Designing a minibinder for a PRD domain-containing protein

The target is a PRD domain-containing protein from Bacillaceae.

Target sequence: MFFIPFQNTITKFINSTEHLSQVQMYLPFIISQTELQLHRIIHEADIVSLSYVSHVCRLIERICNNTMIQGKPWFQAAALEIDYNGYKEIATNIFKQFFPNITLSEAEISFLVLYFHRLQTTSEGIIINS

Starting binder sequence: QLKARRRFMIMLELLKEVLERKKKKAEKEENPEEKEVILDEIEEVSFMISAFYKEEEKYEAAEEERLQ

A model of the two together, with the target as the first chain:
Amino acid sequence: MFFIPFQNTITKFINSTEHLSQVQMYLPFIISQTELQLHRIIHEADIVSLSYVSHVCRLIERICNNTMIQGKPWFQAAALEIDYNGYKEIATNIFKQFFPNITLSEAEISFLVLYFHRLQTTSEGIIINS
Amino acid sequence: QLKARRRFMIMLELLKEVLERKKKKAEKEENPEEKEVILDEIEEVSFMISAFYKEEEKYEAAEEERLQ
Repeated sequence: MFFIPFQNTITKFINSTEHLSQVQMYLPFIISQTELQLHRIIHEADIVSLSYVSHVCRLIERICNNTMIQGKPWFQAAALEIDYNGYKEIATNIFKQFFPNITLSEAEISFLVLYFHRLQTTSEGIIINS
Repeated sequence: QLKARRRFMIMLELLKEVLERKKKKAEKEENPEEKEVILDEIEEVSFMISAFYKEEEKYEAAEEERLQ
């Protein structure tokens, strides 16, 4: 079976091995969908990309354990020029593909919105690497 | 680009305030299960803020080098 770029580091990102196989199964597809929706390459040399991948690993773990972080969004986006509703739609569409019976909590969505915003607006995205 | 950086820095300061509020909430929480949920939240915010600051430090260092 082909290894994804982050395969060897997944165990460092999760809290237990109970759901390791599910994290390994879903992570590469969620990353691929993130790249597609944001038009941004996700790679290990980029610290924000690595932080996002680490977060997604634990989010999958929380989904599997039914322990999603609950509550209202962590911040109000109105004064920060963040396309909150656009990024929320992206997050929802990506995770519904793999967890169709799960509704992401607003708190979890707010983490993903911040990561998407940072990933899409930091340093010029390179559409084609040379 | 200056406007985008200023908005981002405001966001980071708000996130630091959220982090401090959550830490104080965790200190006061007596239910171990609820405290663990808050600690998980704190960890995720901390990881995110650290990554965002490290990237910002890279830009600040590059700008300072350019001005010298």

All structures and binding effects here are computed predictions that experiments would have to confirm.

Problem 1. The starting design is the first reference. Its Glu44 forms salt bridges with target Arg58 and Arg62, hydrogen-bonds to His55 and touches Phe111, while its Phe47 rests on target Arg58. Is mutating glutamate 44 to glutamine and phenylalanine 47 to tyrosine deleterious to predicted binding?

Solution. Yes, severely, and the reference stays. The binder can no longer be placed reliably. Losing the charge that pairs with the arginines is a plausible cause, but the tyrosine may also contribute.

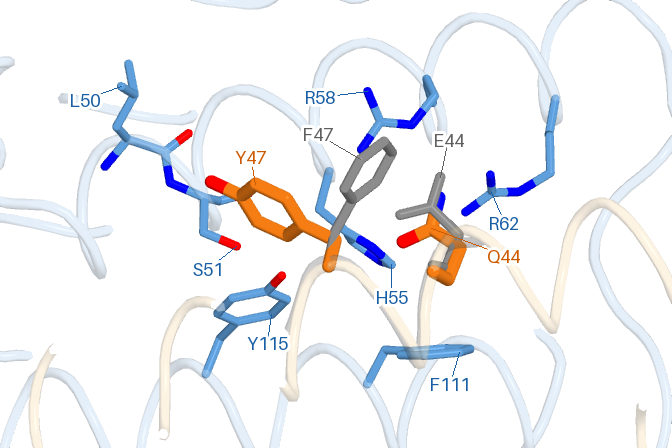
Glutamate 44 to glutamine and phenylalanine 47 to tyrosine, overlaid on the reference pose, with old side chains gray, new ones orange and target residues, including His55, Arg58 and Arg62, blue. In every panel, a dashed line is a polar contact in that particular model; only those that persist from model to model count as bonds in the text.

Problem 2. Binder Tyr59 lies against target Ser123 and hydrogen-bonds to its backbone. How is the computed favourability of binding affected by tyrosine 59 to valine, together with glutamate 44 to glutamine beside the target arginines?

Solution. It drops sharply, leaving no dependable pose, and neither mutation is kept. Suspicion falls on Gln44, shared with round 1, though neither round isolates it.

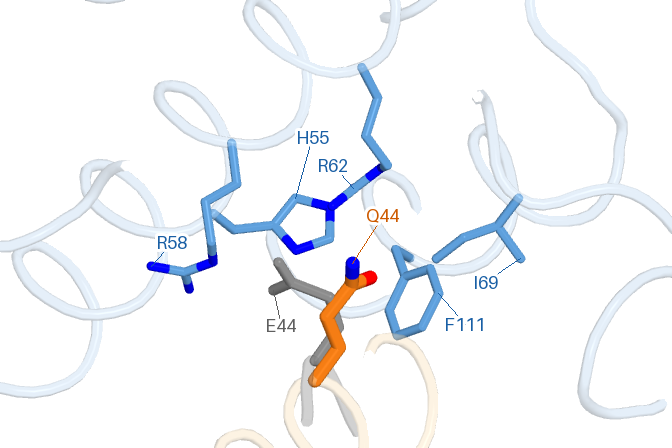
Glutamate 44 to glutamine, overlaid on the reference pose near target His55, Arg58 and Arg62.

Problem 3. Glu41, in the binder's second helix, sits against target Ile69 and Trp74. Does glutamate 41 to glycine do anything to predicted binding?

Solution. Yes, it strengthens it, and this variant becomes the reference. Gly41 only grazes the target, but binder Val37 and Asp40 now meet target Ile69. Removing a charged side chain probably lets this hydrophobic loop settle closer.

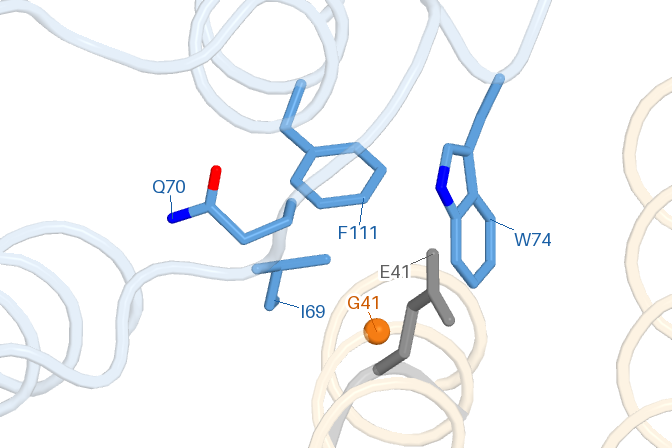
Glutamate 41 to glycine, near target Ile69, Trp74 and Phe111.

Problem 4. Binder Met11, in the first helix, contacts target Leu80 and Leu114, and binder Val37 contacts target Ile69. Is mutating methionine 11 to leucine and valine 37 to serine deleterious to modelled binding?

Solution. No, it is advantageous, and both mutations carry forward. Leu11 keeps the same partners, and Ser37 hydrogen-bonds to the backbone of target Gln70. Binder Leu14 gains contact with target Leu80, while binder Arg7 loses its packing against target Glu81. Either the new hydrogen bond or the less flexible leucine could explain the gain.

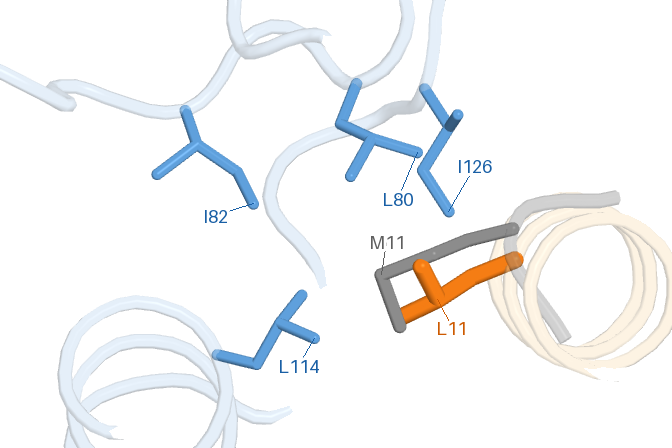
Methionine 11 to leucine, near target Leu80, Ile82 and Leu114.

Problem 5. In the binder, Ile10 has no lasting target contact, Leu14 touches target Leu80, and Lys22 touches target Trp74. How is predicted binding affected by isoleucine 10 to asparagine, leucine 14 to asparagine and lysine 22 to aspartate?

Solution. It is essentially unaffected, and the reference stands. Neither asparagine engages the target, and Asp22 only brushes Trp74. New contacts from binder Arg7, Phe8 and Leu11 to target Glu81, Leu80 and Phe75, respectively, may compensate.

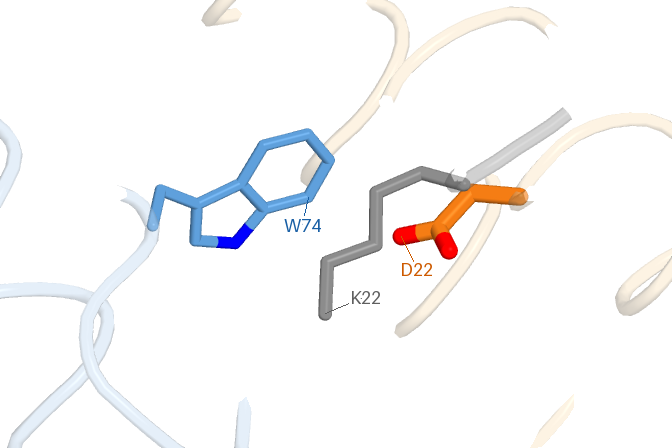
Lysine 22 to aspartate, beside target Trp74.

Problem 6. Binder Val45 meets target Trp74 and Phe111, binder Phe52 meets target Val48, Tyr115 and Arg118, and binder Glu57 has no regular partner. Do valine 45 to leucine, phenylalanine 52 to tryptophan and glutamate 57 to lysine do anything to computed binding?

Solution. Not really, so they are set aside. Leu45 keeps its partners, Trp52 adds target Leu114, and Lys57 stays free. Target Phe111 trades binder Met48 for Glu44, and binder Leu14 loses target Leu80. The surface seems to accommodate larger hydrophobic residues without net benefit.

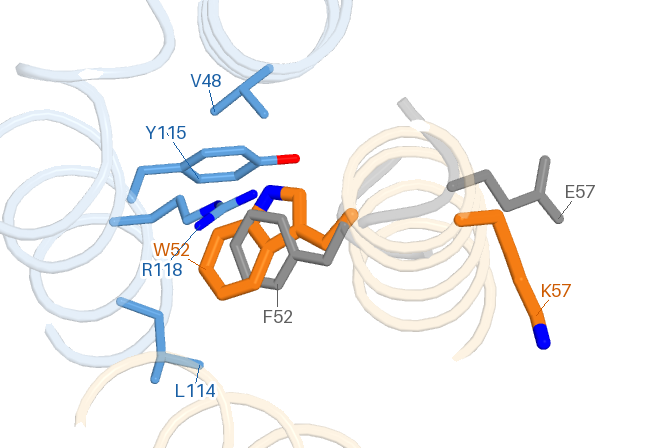
Phenylalanine 52 to tryptophan and glutamate 57 to lysine, with target Val48, Leu114, Tyr115 and Arg118.

Problem 7. Binder Phe47 rests on target Arg58. Is phenylalanine 47 to serine deleterious to predicted binding?

Solution. Yes, severely, so Phe47 stays. No reliable bound arrangement emerges. The ring probably offers the arginine a broad packing surface that a small polar serine cannot.

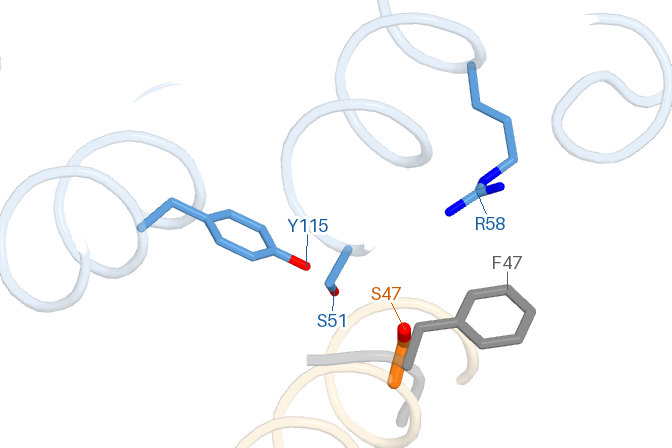
Phenylalanine 47 to serine, overlaid on the reference pose near target Ser51, Arg58 and Tyr115.

Problem 8. Binder Ile42 skims target Trp74, while binder Glu44 engages target His55, Arg58 and Arg62. How is the modelled favourability of binding affected by isoleucine 42 to alanine and glutamate 44 to isoleucine?

Solution. It goes down, and the reference holds. Ala42 still skims Trp74. Ile44 contacts target His55, Ile69 and Phe111, and binder Phe47 shifts from target Arg58 to Ser51 and Ser54. Hydrophobic packing apparently cannot replace the salt bridges, although Ala42 may share the blame.

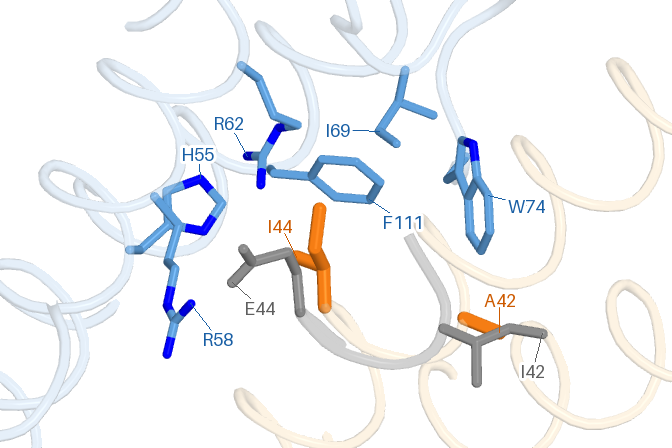
Isoleucine 42 to alanine and glutamate 44 to isoleucine, with target His55, Arg58, Arg62 and Trp74.

Problem 9. Binder Asp40 touches target Ile69, and binder Met48 lies among target Phe111, Leu114 and Tyr115. Binder Glu55 touches target Val48, near the likewise negative Asp46. Do aspartate 40 to tyrosine, methionine 48 to isoleucine and glutamate 55 to tryptophan change predicted binding at all?

Solution. Yes, they weaken it greatly and are dropped. The bulky aromatics may crowd the interface, but without a trustworthy pose the cause remains open.

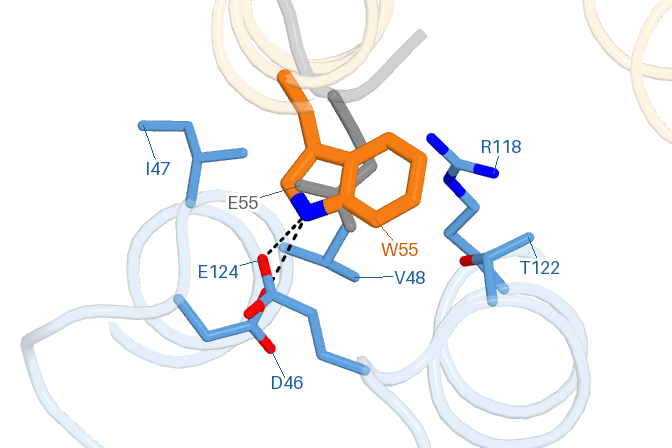
Glutamate 55 to tryptophan, near target Asp46, Val48 and Arg118.

Problem 10. Binder Glu44 both packs against and forms salt bridges with target Arg58 and Arg62, and it hydrogen-bonds to His55. Is glutamate 44 to aspartate deleterious to computed binding?

Solution. Yes, and glutamate stays. Asp44 retains the hydrogen bond and salt bridges but no longer packs against the arginines. Aspartate has the same charge on a shorter side chain, which suggests that reach matters too.

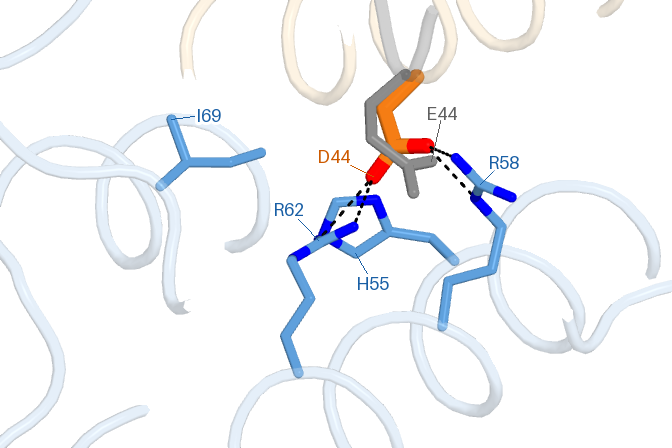
Glutamate 44 to aspartate, near target His55, Arg58 and Arg62.

Problem 11. Binder Val45 contacts target Trp74 and Phe111, and binder Met48 contacts target Phe111, Leu114 and Tyr115. Binder Tyr59 now only grazes target Arg118 and Thr122. How is the predicted favourability of binding affected by valine 45 to leucine, methionine 48 to isoleucine and tyrosine 59 to isoleucine?

Solution. It goes up, giving a new reference. Leu45 keeps Trp74 but loses Phe111, Ile48 retains methionine's partners, and Ile59 just brushes Arg118. Binder Leu11 and Ile42 gain target Ile82 and Trp74, respectively, while binder Leu14 loses target Leu80. The hydrophobic face may fit better overall, though no single mutation can be credited. Ile48 now looks less likely to explain round 9.

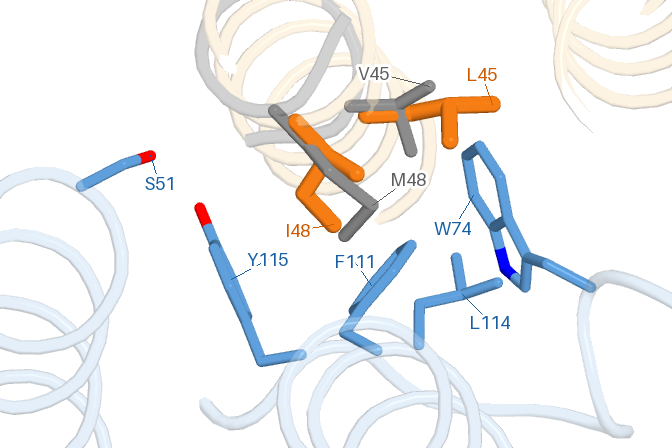
Valine 45 to leucine and methionine 48 to isoleucine, with target Trp74, Phe111, Leu114 and Tyr115.

Problem 12. Binder Glu55, still beside target Asp46 and Val48, now forms a salt bridge with Arg118 and a hydrogen bond with Thr122. Does glutamate 55 to glutamine do anything to modelled binding?

Solution. Not really, and the reference remains. Gln55 hydrogen-bonds to target Asp46 and Arg118 and still touches Val48. Relief of charge repulsion may offset the lost salt bridge.

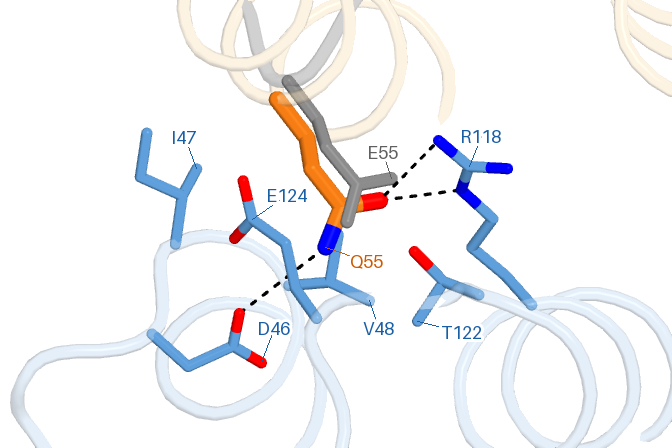
Glutamate 55 to glutamine, near target Asp46, Arg118 and Thr122.

Problem 13. Binder Ile10 makes only glancing contact with target Leu80. Is isoleucine 10 to lysine deleterious to predicted binding?

Solution. No, it is about neutral and is not adopted. Lys10 finds no stable partner, while binder Leu14 regains target Leu80. Position 10 appears peripheral.

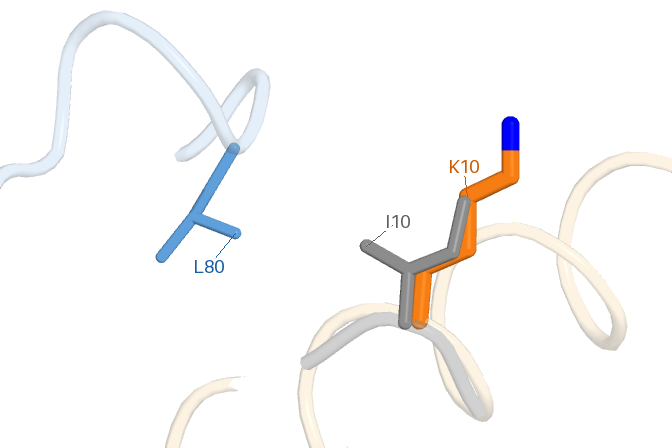
Isoleucine 10 to lysine, with target Leu80.

Problem 14. Binder Leu14 lightly touches target Gln76 and Leu80. How is computed binding affected by leucine 14 to valine?

Solution. It hardly changes, so leucine stays. Val14 brushes only Leu80, and there is probably little contact here to lose.

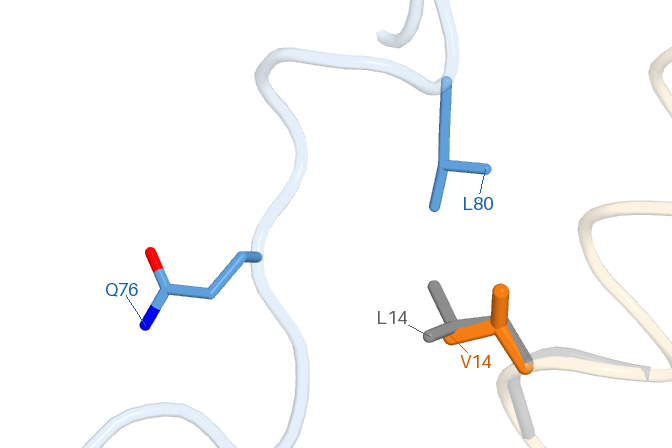
Leucine 14 to valine, near target Gln76 and Leu80.

Problem 15. Binder Val18 and Lys22 both lean on target Trp74. Do valine 18 to histidine and lysine 22 to methionine do anything to predicted binding?

Solution. Not really, and the reference is unchanged. His18 holds Trp74, but binder Met22, Ile42 and Leu45 no longer do, and binder Glu44 gains target Ile69. The contacts do not clearly explain why these losses cost so little.

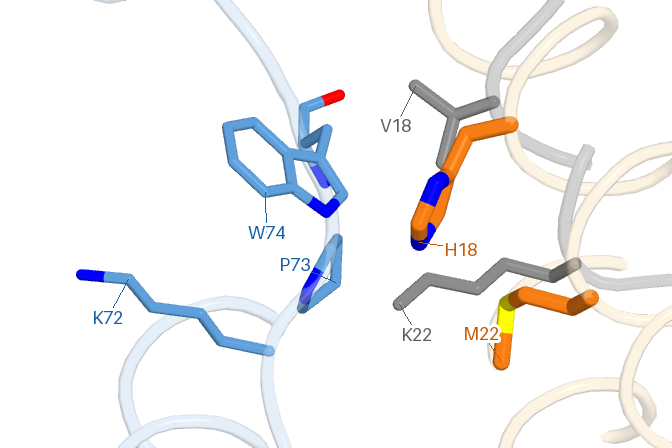
Valine 18 to histidine and lysine 22 to methionine, near target Lys72, Pro73 and Trp74.

Problem 16. Binder Phe8 lies against target Arg118. Is phenylalanine 8 to valine deleterious to modelled binding?

Solution. No, it is roughly neutral, and the reference stays. Val8 still reaches Arg118, although binder Glu55 loses its salt bridge there and binder Leu11 loses target Ile82. An aromatic ring seems dispensable at position 8.

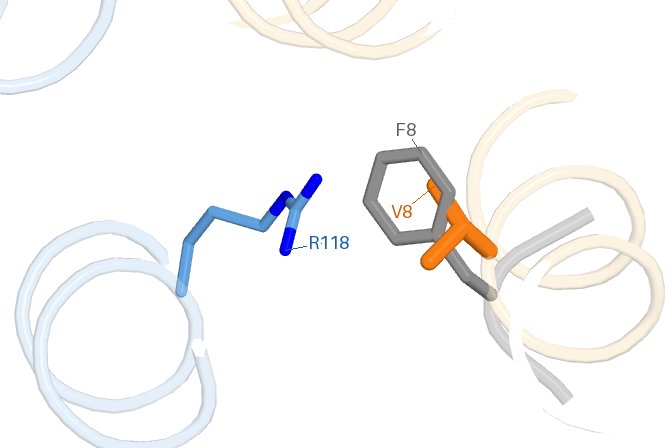
Phenylalanine 8 to valine, beside target Arg118.

The best design comes from round 11 and is predicted to bind far better than the start. It carries Leu11, Ser37, Gly41, Leu45, Ile48 and Ile59.

Final sequence: QLKARRRFMILLELLKEVLERKKKKAEKEENPEEKESILDGIEELSFIISAFYKEEEKIEAAEEERLQ

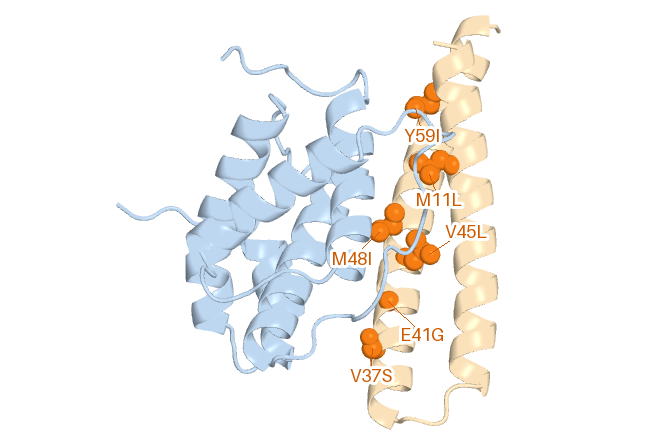
The final complex, with the target pale blue, the binder pale orange and the mutated side chains as orange spheres.

The predictions favour a binder anchored by glutamate at 44, with the charge and length to engage target His55, Arg58 and Arg62, and by phenylalanine at 47 against Arg58. They favour hydrophobic side chains at binder positions 11, 45, 48 and 52, covering target Trp74, Leu80, Phe111, Leu114 and Tyr115. Beside the target's Ile69 loop, they prefer glycine to glutamate at 41 and accommodate a hydrogen-bonding serine at 37. Binder positions 8, 10, 14, 18 and 22 appear tolerant. They argue against shortening or neutralising Glu44, shrinking Phe47 to serine and, less certainly, placing large aromatics at 40 and 55.